# Nanobody against F0F1 ATP synthase subunit alpha: reading the interface substitution by substitution

The feature to look at first is a tyrosine, the only aromatic side chain the target offers in this site. It sits on a helix among leucines, alanine and valine, and the strand nearby carries a glutamate next to another leucine. So the surface is largely greasy, with a few charges around it.

The target is F0F1 ATP synthase subunit alpha from Betaproteobacteria, possibly a single domain of it. The binder is a nanobody. Every structure and every outcome below was computed, and nothing was measured in a lab.

Target: MQVWELAVSLYAVNNGYLDEVEVEKVLSFEKGLKDELKNKHADLIGRIEDTKELSKEDEAALKDIVASFKSGGSY

Starting binder: QVQLQESGGGLVQPGGSLRLSCAASGRTSDSETFGWFRQAPGKGREFVASIILKFDFIDYTDSVKGRFTISRDNAKNTMYLQMNNLKPEDTATYYCARLTLVRRPGSPRFKMHWGQGTQVTVSS

Predicted structure:
């Protein structure tokens, strides 16, 4: 597990994205979100891993990705 | 302002056990993740175990599953790593880490705080 994976999980928890996710689905939500980021947003997670920061633009992108994944994703 | 103090390392024979402790000074919150990392000589620092405090969500690297257990004592603000069935390949400096999300105006930052490390040596 890399730092970006810990960071994404912490971001989702702290911003309430897991509050409505059923306990039995939390692991699949986490896996699905991380797979989405690896497959489609490698530049974003690379910047998190290298800098340990979210720029204003990267935070906006992450917000949209997580919200879209939560509402329409398969998990 | 948060400082991390590891303890509990030492020399042990293969098959033995150790319990590492990580005491955090200052307040902790549910908005944090605690973890253990380790670094063998000549290698990069590798993830061992983590706990996300809000949900007690625990994860382990595959090589330690079933042998290591992360836990915490909220009253003492202390995290533990129980290491059983130790193997020579577990020899490393073990670091406690705290990952926090710090919100600044306009953007959050992930801040990683490291302890100074405690040596674990597993030698036949």
């Amino acid at each position: 597990m890399q730092v970006w994976e810990l960071a994404v999980s912490l971001y989702a928890v702290n911003n309430g994205y897991l509050d409505e996710v059923e306990v039995e689905k939390v692991l699949s939500f986490e896996k699905g979100l991380k797979d989405e980021l690896k497959n489609k947003h490698a530049d974003l997670i690379g910047r998190i891993e290298d800098t340990k920061e979210l720029s204003k633009e990267d935070e906006a992108a992450l917000k949209d990705i997580v919200a879209s994944f939560k509402s329409g994703g398969s998990y | 302002q948060v400082q991390l103090q590891e303890s509990g390392g030492g020399l042990v024979q293969p098959g033995g056990s150790l319990r590492l402790s990580c005491a955090a000074s200052g307040r902790t919150s549910d908005s944090e993740t605690f973890g253990w990392f380790r670094q063998a000589p000549g290698k990069g620092r590798e993830f061992v175990a983590s706990i996300i405090l809000k949900f007690d969500f625990i994860d382990y690297t595959d090589s330690v599953k079933g042998r290591f257990t992360i836990s915490r004592d909220n009253a003492k603000n202390t995290m533990y790593l129980q290491m059983n069935n130790l193997k020579p390949e577990d020899t490393a400096t073990y670091y406690c880490a705290r990952l926090t999300l710090v919100r600044r105006p306009g953007s959050p930052r992930f801040k990683m705080h490291w302890g100074q490390g405690t040596q674990v040596t597993v030698s036949s």

Numbering simply runs along each chain, so it won't match the usual antibody schemes.

In the starting model, the binder's CDR3 did much of the work. L99 and L101 lay on the target's helix at L6, A7, L10 and Y11, F110 sat among A7, I48, K52 and L54, and R103 paired with E59. CDR2 covered the other side, with I52, F55 and F57 against S9, V13, L18 and L27. The target's Y11 is the tyrosine I opened with, and E53 is the strand glutamate.

Each trial changed the current lead, meaning the best design up to that point.

## P108L

P108 is in the binder's CDR3, where it rested against the target's E59. This substitution swapped the rigid proline for a leucine.

The interaction between the target and the P108L variant was predicted to benefit, so P108L was carried forward. L108 packed on Y11 and L54 instead, and its backbone hydrogen-bonded with that of L54. The likely reason is that leucine is a better match for greasy neighbors than proline was for a glutamate. The backbone of G106 also paired with that of K56, while M112 lost its contact with V3.

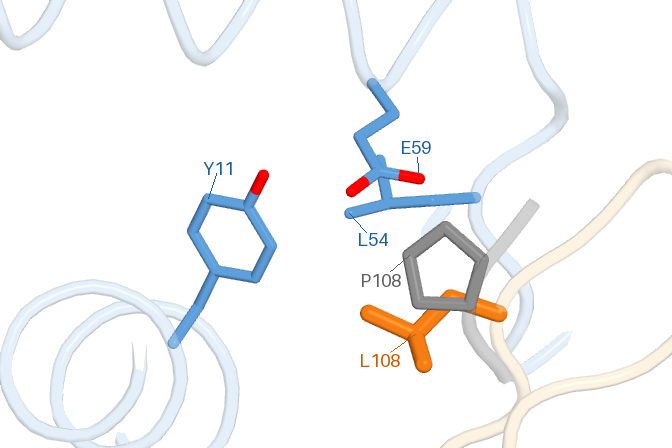
Close-up of P108L, with the old side chain in gray, the new one in orange and the target's Y11, L54 and E59 in blue. The close-ups each come from a single predicted structure, whose polar contacts are dashed; the discussion ignores those that don't recur across predictions.

## S31W, I52Y, S107Y and L108A

Four binder positions changed together. S31 in CDR1 sat loosely near L10 and N14, I52 in CDR2 packed on S9 and V13, and S107 in CDR3 lightly met E53, L54 and S55. L108 held Y11 and L54.

The four-fold variant was scored against the current lead, and its predicted binding was judged far worse. The lead stayed as it was. The model gave no trustworthy placement for the new side chains, so there are no new contacts to read. Alanine at 108 offers less greasy surface than leucine, which may have hurt, but the trial can't separate that from the three bulky aromatics.

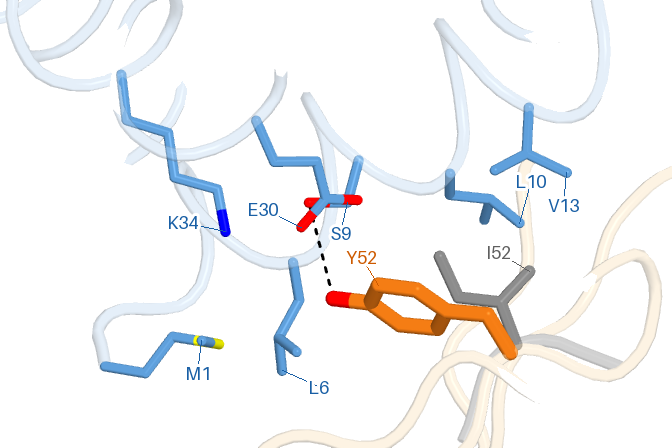
Close-up of I52Y, with the target's M1, L6, S9, L10, V13, E30 and K34 drawn.

## F57R, L101H and R109E

F57 in CDR2 packed on the target's V26, L27 and E30. L101 in CDR3 lay against L10, Y11 and N14. R109, also in CDR3, packed on E53 and formed a salt bridge with it.

Predicted binding of this binder to the target, given all three substitutions, dropped by a large margin, and none was kept. The binding pose was too uncertain to show what the new residues did. Charge offers one plausible reason: R109E puts a negative side chain where the target already has the negative E53. How much each change contributed is unknown.

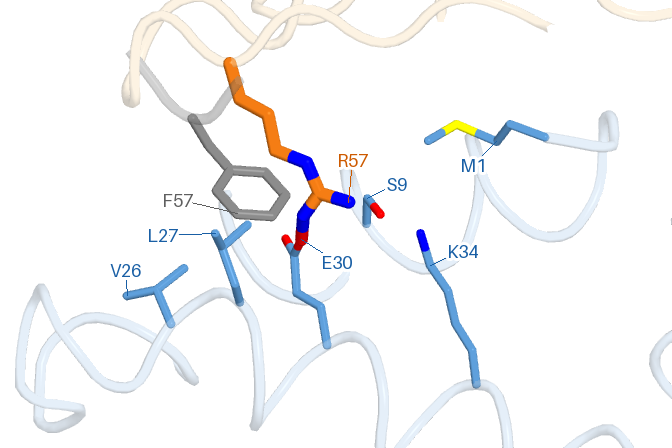
Close-up of F57R, with the target's M1, S9, V26, L27, E30 and K34 drawn.

## L108S

This trial changed only CDR3 position 108, where the lead's leucine packed on Y11 and L54 and shared a backbone hydrogen bond with L54.

Scored the L108S variant; the predicted verdict was detrimental, and L108 stayed. No reliable pose came with it, so the contacts can't explain the loss directly. Serine is small and polar, though, and probably a poor replacement for leucine beside Y11 and L54. With nothing else altered, the loss belongs to this substitution.

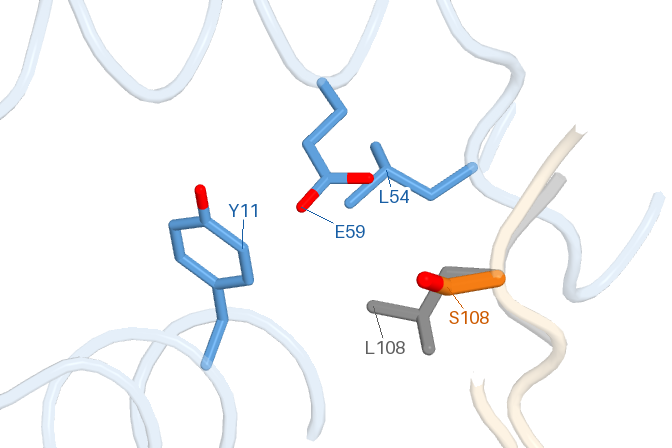
Close-up of L108S beside the target's Y11, L54 and E59.

## L99M

L99 in CDR3 packed on the target's L6 and L10. Methionine is also greasy and similar in size, but more flexible.

The binder bearing L99M was predicted to perform about like the current lead, so the leucine was retained. M99 touched L6, A7 and L10, while L101 no longer packed on Y11. One greasy side chain standing in for another probably explains the small effect.

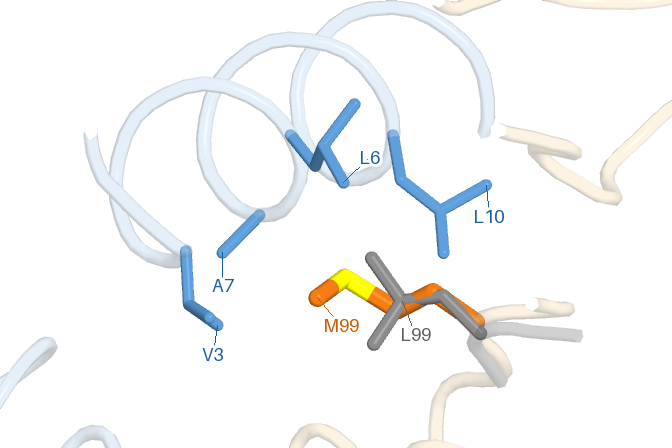
Close-up of L99M, with the target's V3, L6, A7 and L10 drawn.

## D30R, S107R and L108F

D30 in CDR1 had no steady contact with the target. S107 in CDR3 sat lightly by E53, L54 and S55, and L108 packed on Y11 and L54.

The interaction between the target and the triple variant was predicted to suffer, and the lead didn't change. Again there was no dependable pose to inspect. Phenylalanine is greasy like leucine but bulkier, so it may not have fit at 108. That's only a guess, since two arginines arrived with it.

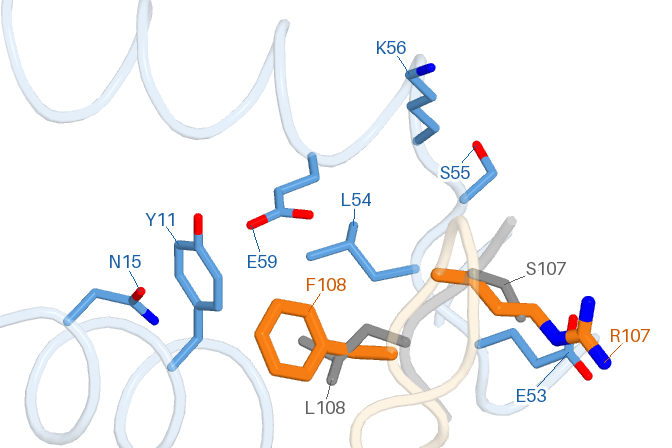
Close-up of L108F and S107R, with the target's Y11, N15, E53, L54, S55, K56 and E59 drawn.

## R109K

R109 in CDR3 packed on the target's E53 and made a salt bridge with it. Lysine keeps the positive charge on a different side chain.

The R109K variant was scored against the current lead, and its predicted binding was judged about equivalent. The arginine stayed for now. K109 still packed on E53, although the model no longer showed the salt bridge. Keeping a positive charge near a glutamate is probably why so little changed.

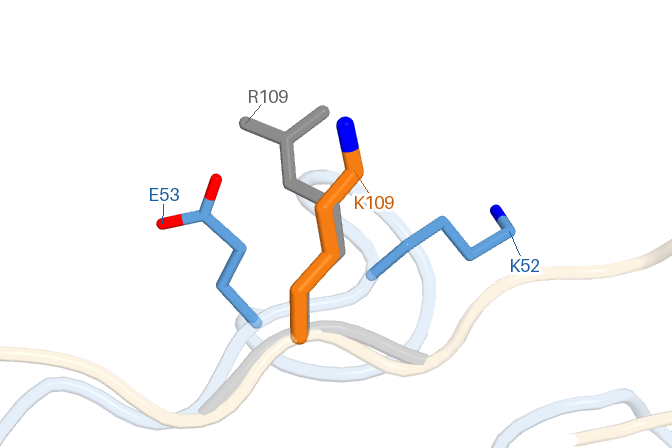
Close-up of R109K beside the target's K52 and E53.

## E32R, R103T, R109Y and F110W

E32 in CDR1 only grazed L10. The other three are in CDR3: R103 formed a salt bridge with E59, R109 packed on and paired with E53, and F110 packed on A7, I48, K52 and L54, with a backbone hydrogen bond to K52.

Predicted binding, given these four substitutions, stayed about level, and none was carried forward. R32 packed on L10 and hydrogen-bonded to N14, while T103 had no steady contact. Y109 kept its packing on E53, and W110 kept most of the old pocket plus the K52 backbone bond. New contacts in CDR1 may have offset the lost salt bridge, but the trial can't prove it.

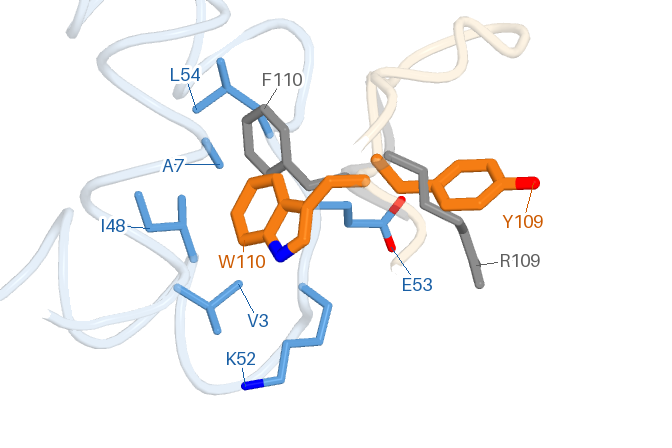
Close-up of F110W and R109Y, with the target's V3, A7, I48, K52, E53 and L54 drawn.

## F55L, D59Y, L101N and F110Y

In CDR2, F55 packed on V13 and L18, and D59 packed on M1 while sitting close to the like-charged E30. In CDR3, L101 lay on L10, Y11 and N14, and F110 filled its place among A7, I48, K52 and L54.

Scored the four-fold variant; the predicted verdict was detrimental, and the lead stood. No usable pose was available. L101N and F110Y both bring polar groups to mostly greasy surroundings, which may be part of the cause, though the four effects can't be untangled.

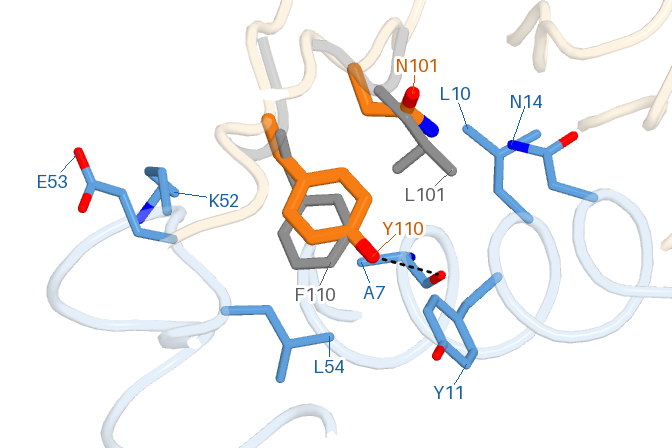
Close-up of F110Y and L101N, with the target's A7, L10, Y11, N14, K52, E53 and L54 drawn.

## T28I, S31K, S107R and R109K

T28 in CDR1 touched nothing steadily, and S31 sat loosely near L10 and N14. In CDR3, S107 lightly met E53, L54 and S55, while R109 packed on E53 and held its salt bridge.

The binder bearing these four substitutions was predicted to outperform the current lead, and all four were carried forward. R107 took over the salt bridge with E53, K109 still packed there, and K31 packed on N14 with a backbone hydrogen bond to it. Two positive side chains around one glutamate look like a sensible match. I28 still had no steady contact, and the gain can't be assigned to any one change.

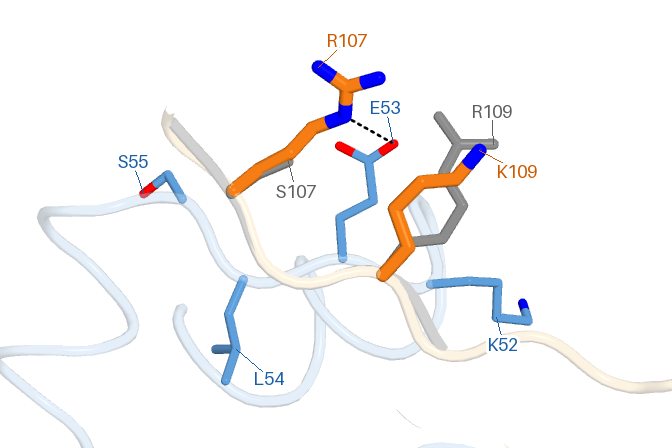
Close-up of S107R and R109K, with the target's K52, E53, L54 and S55 drawn.

## F55V, D56S and F57L

All three positions are in CDR2. F55 packed on V13, D56 had no steady contact, and F57 packed on V26, L27 and E30.

The interaction between the target and the triple variant was predicted to benefit, so all three joined the lead. On paper the contacts shrank: V55 kept V13, L57 kept only V26, S56 touched nothing steadily, and K54 lost a salt bridge with D19. The contacts therefore don't explain the gain. They do show that smaller greasy side chains could still meet this part of the helix surface.

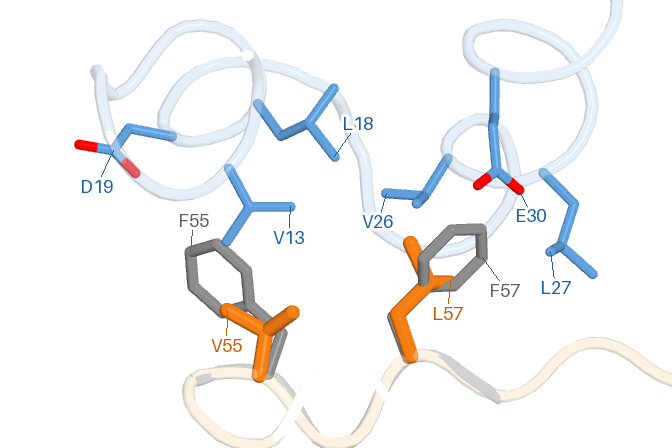
Close-up of F57L and F55V, with the target's V13, L18, D19, V26, L27 and E30 drawn.

## F110L

F110 in CDR3 packed on A7, I48, K52 and L54, and its backbone paired with that of K52. Leucine is greasy too, but smaller and not aromatic.

The F110L variant was scored against the current lead, and its predicted binding was judged worse. F110 was retained. L110 kept the backbone bond but lost the side-chain packing, probably because it's too small to fill the same space. K31 also lost its contacts with N14. This was a single substitution, so the loss traces back to it.

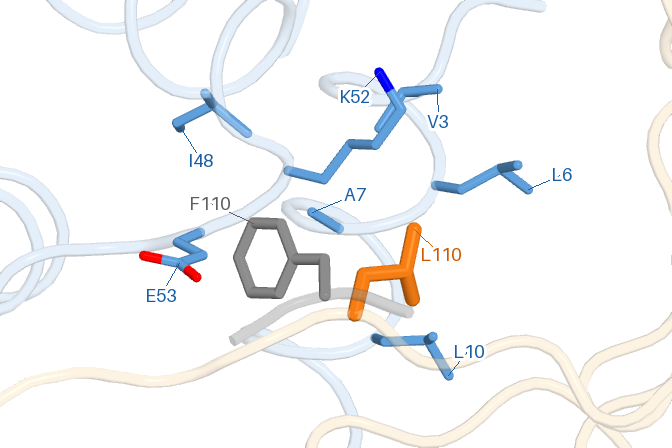
Close-up of F110L, with the target's V3, L6, A7, L10, I48, K52 and E53 drawn.

## K31S, T33A, S56G and F110L

The same F110L came back with company. In CDR1, K31 packed on N14 and hydrogen-bonded to it through its backbone, and T33 only grazed L10. S56 in CDR2 had no steady contact.

Predicted binding, given this set, dropped, and the lead stayed put. S31 kept the backbone bond but not the packing, and A33 packed on L6 and L10. L110 reached A7, K52 and E53 but not I48 or L54. The smaller side chain at 110 probably contributed, as it was also unfavorable alone.

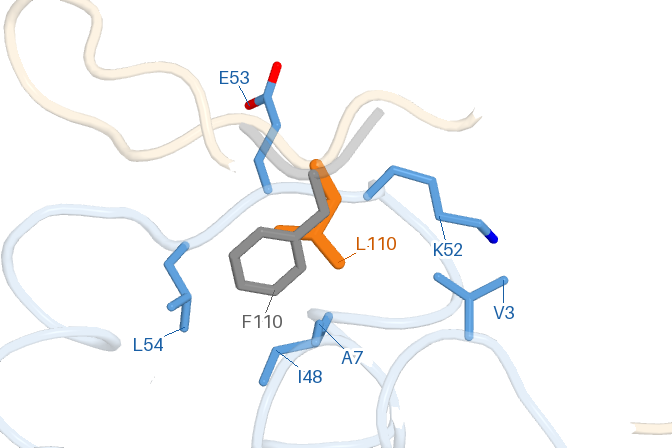
Close-up of F110L in this combination, with the target's V3, A7, I48, K52, E53 and L54 drawn.

## R103N

R103 in CDR3 formed a salt bridge with the target's E59. Asparagine is shorter and uncharged.

Scored the R103N variant; the predicted verdict was detrimental, and the arginine was kept. N103 made no steady contact. Losing a positive charge opposite E59 is the likely reason, and no other substitution clouds this one.

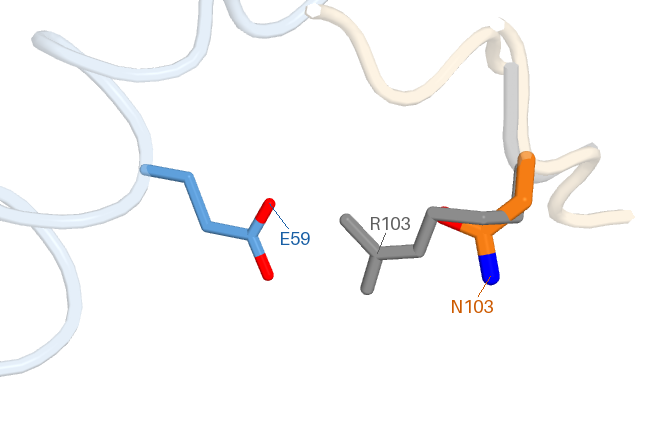
Close-up of R103N beside the target's E59.

## T33D, R103Y, R107N and K109S

T33 in CDR1 grazed L10. In CDR3, R103 paired with E59, R107 packed on E53 and made a salt bridge with it, and K109 packed on E53 as well.

The binder bearing these four substitutions was predicted to fall far short of the current lead, and none was adopted. Y103 touched nothing steadily, N107 kept a hydrogen bond to E53, S109 had only weak contact with K52 and E53, and D33 packed on L10. Three positive charges facing two glutamates were gone at once, which probably accounts for much of the drop.

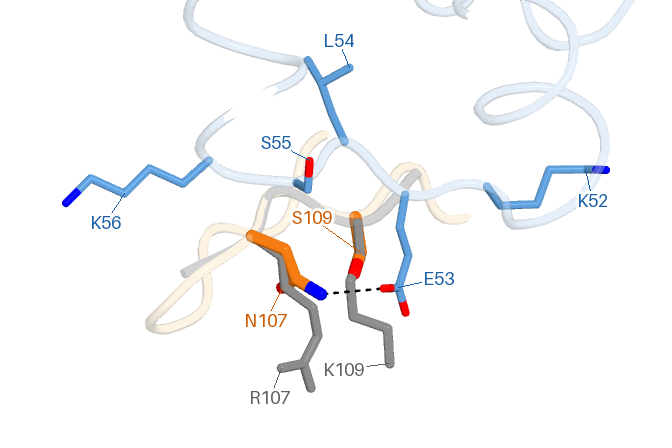
Close-up of R107N and K109S, with the target's K52, E53, L54, S55 and K56 drawn.

## D30S

D30 in CDR1 had no steady contact with the target, and this trial removed its negative charge.

The interaction between the target and the D30S variant was predicted to be about unaffected, so D30 stayed. S30 made no steady contact either. K109 lost its packing on E53 in this model, without a clear change in the outcome. A position this far from the target probably has little direct influence.

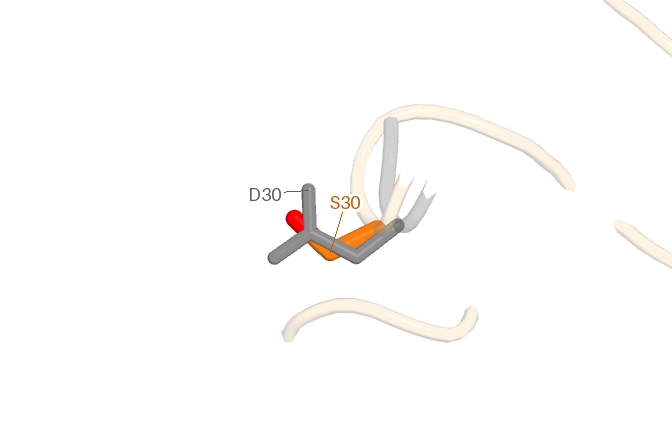
Close-up of D30S, where no target residue is close enough to be drawn.

## E32Y, K54P, L57N and D59V

E32 in CDR1 grazed L10. In CDR2, K54 packed on V13, L57 packed on V26, and D59 packed on M1 near the like-charged E30.

The four-fold variant was scored against the current lead, and its predicted binding was judged far worse. All four were dropped. P54 lost its contact, N57 swapped V26 for a hydrogen bond to E30, and V59 was left with only slight contact with M1 and E30. Y32 still just grazed L10. Trading greasy packing for a polar side chain at 57 may have hurt, but the blame is shared among four changes.

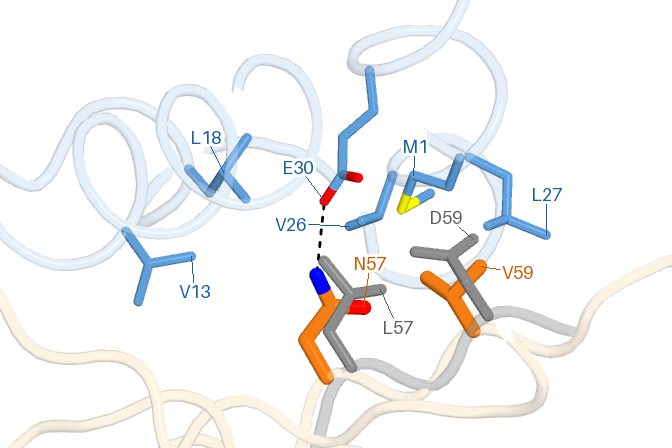
Close-up of L57N and D59V, with the target's M1, V13, L18, V26, L27 and E30 drawn.

## E32N, L99P, R107S and L108V

E32 grazed L10 from CDR1. The rest are in CDR3: L99 packed on L6 and L10, R107 packed on and paired with E53, and L108 packed on Y11 and L54 with its backbone bond to L54.

Predicted binding, given these four substitutions, dropped by a large margin, and the lead was unchanged. P99 kept only L6, S107 was back to weak contact around E53, and N32 touched nothing steadily. V108 kept the backbone bond but lost the packing on Y11 and L54, perhaps because valine is shorter than leucine. The trial can't say which change cost most.

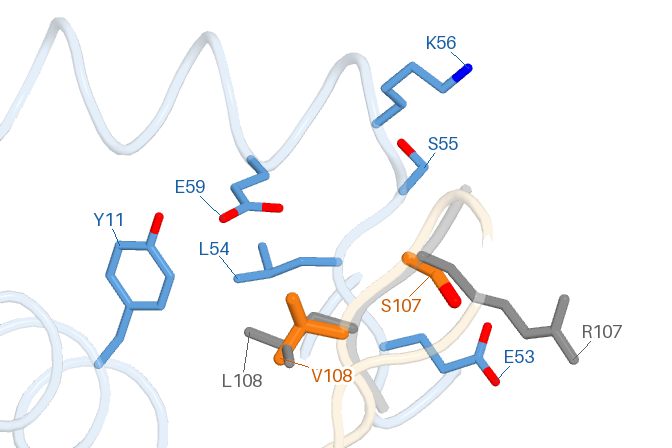
Close-up of L108V and R107S, with the target's Y11, E53, L54, S55, K56 and E59 drawn.

## The overall best design

The best design overall was the lead set by the F55V, D56S and F57L trial. It also carries P108L, T28I, S31K, S107R and R109K. It was predicted to bind far better than the starting binder, though the modelled interface is only moderately confident.

Final binder: QVQLQESGGGLVQPGGSLRLSCAASGRISDKETFGWFRQAPGKGREFVASIILKVSLIDYTDSVKGRFTISRDNAKNTMYLQMNNLKPEDTATYYCARLTLVRRPGRLKFKMHWGQGTQVTVSS

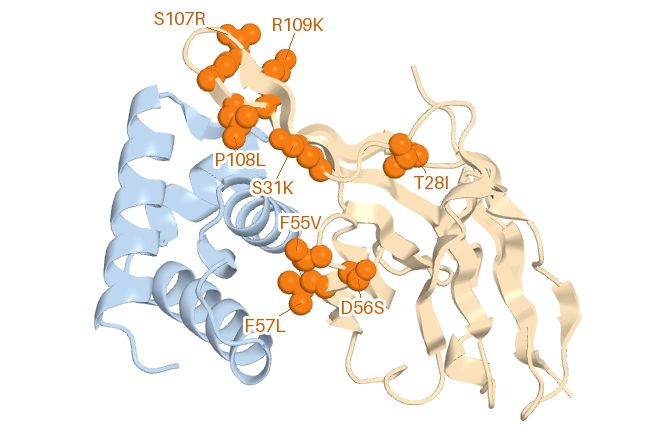
The whole final complex, with the target in pale blue, the binder in pale orange and the side chains that differ from the start as orange spheres.

## What this target wants from a binder

The predictions favor a greasy CDR3 core with positive charges around it. The two clearest positions are 108 and 110. Leucine was the best residue tried at 108, against Y11 and L54. Serine was worse there on its own, and alanine, valine and phenylalanine all appeared in losing combinations. At 110, the predictions favor phenylalanine among A7, I48, K52 and L54. Leucine was worse alone, while tryptophan held level in a mixed set. Position 99 wants a greasy side chain for L6 and L10, and leucine or methionine will do. Position 101 probably wants the same, but its polar replacements were only tried alongside other changes.

The glutamates call for positive charge. R103 opposite E59 is worth keeping: asparagine was worse alone, although threonine was tolerated in one combination. Around E53, arginine at 107 with lysine at 109 was part of a winning set. Arginine and lysine were about equal at 109, and a negative residue there looks like a bad bet.

In CDR2, the predictions favor modest greasy side chains at 55 and 57, facing V13 and V26. Both came in together with D56S, so their separate value is unknown. The polar or charged replacements at 57 turned up only in sets that did far worse. At the edge of CDR1, position 30 seems free to vary, and K31 beside N14 is promising but never isolated.

So I'd avoid small or polar side chains at 108, anything smaller than phenylalanine at 110, and the loss of positive charge facing E59 and E53.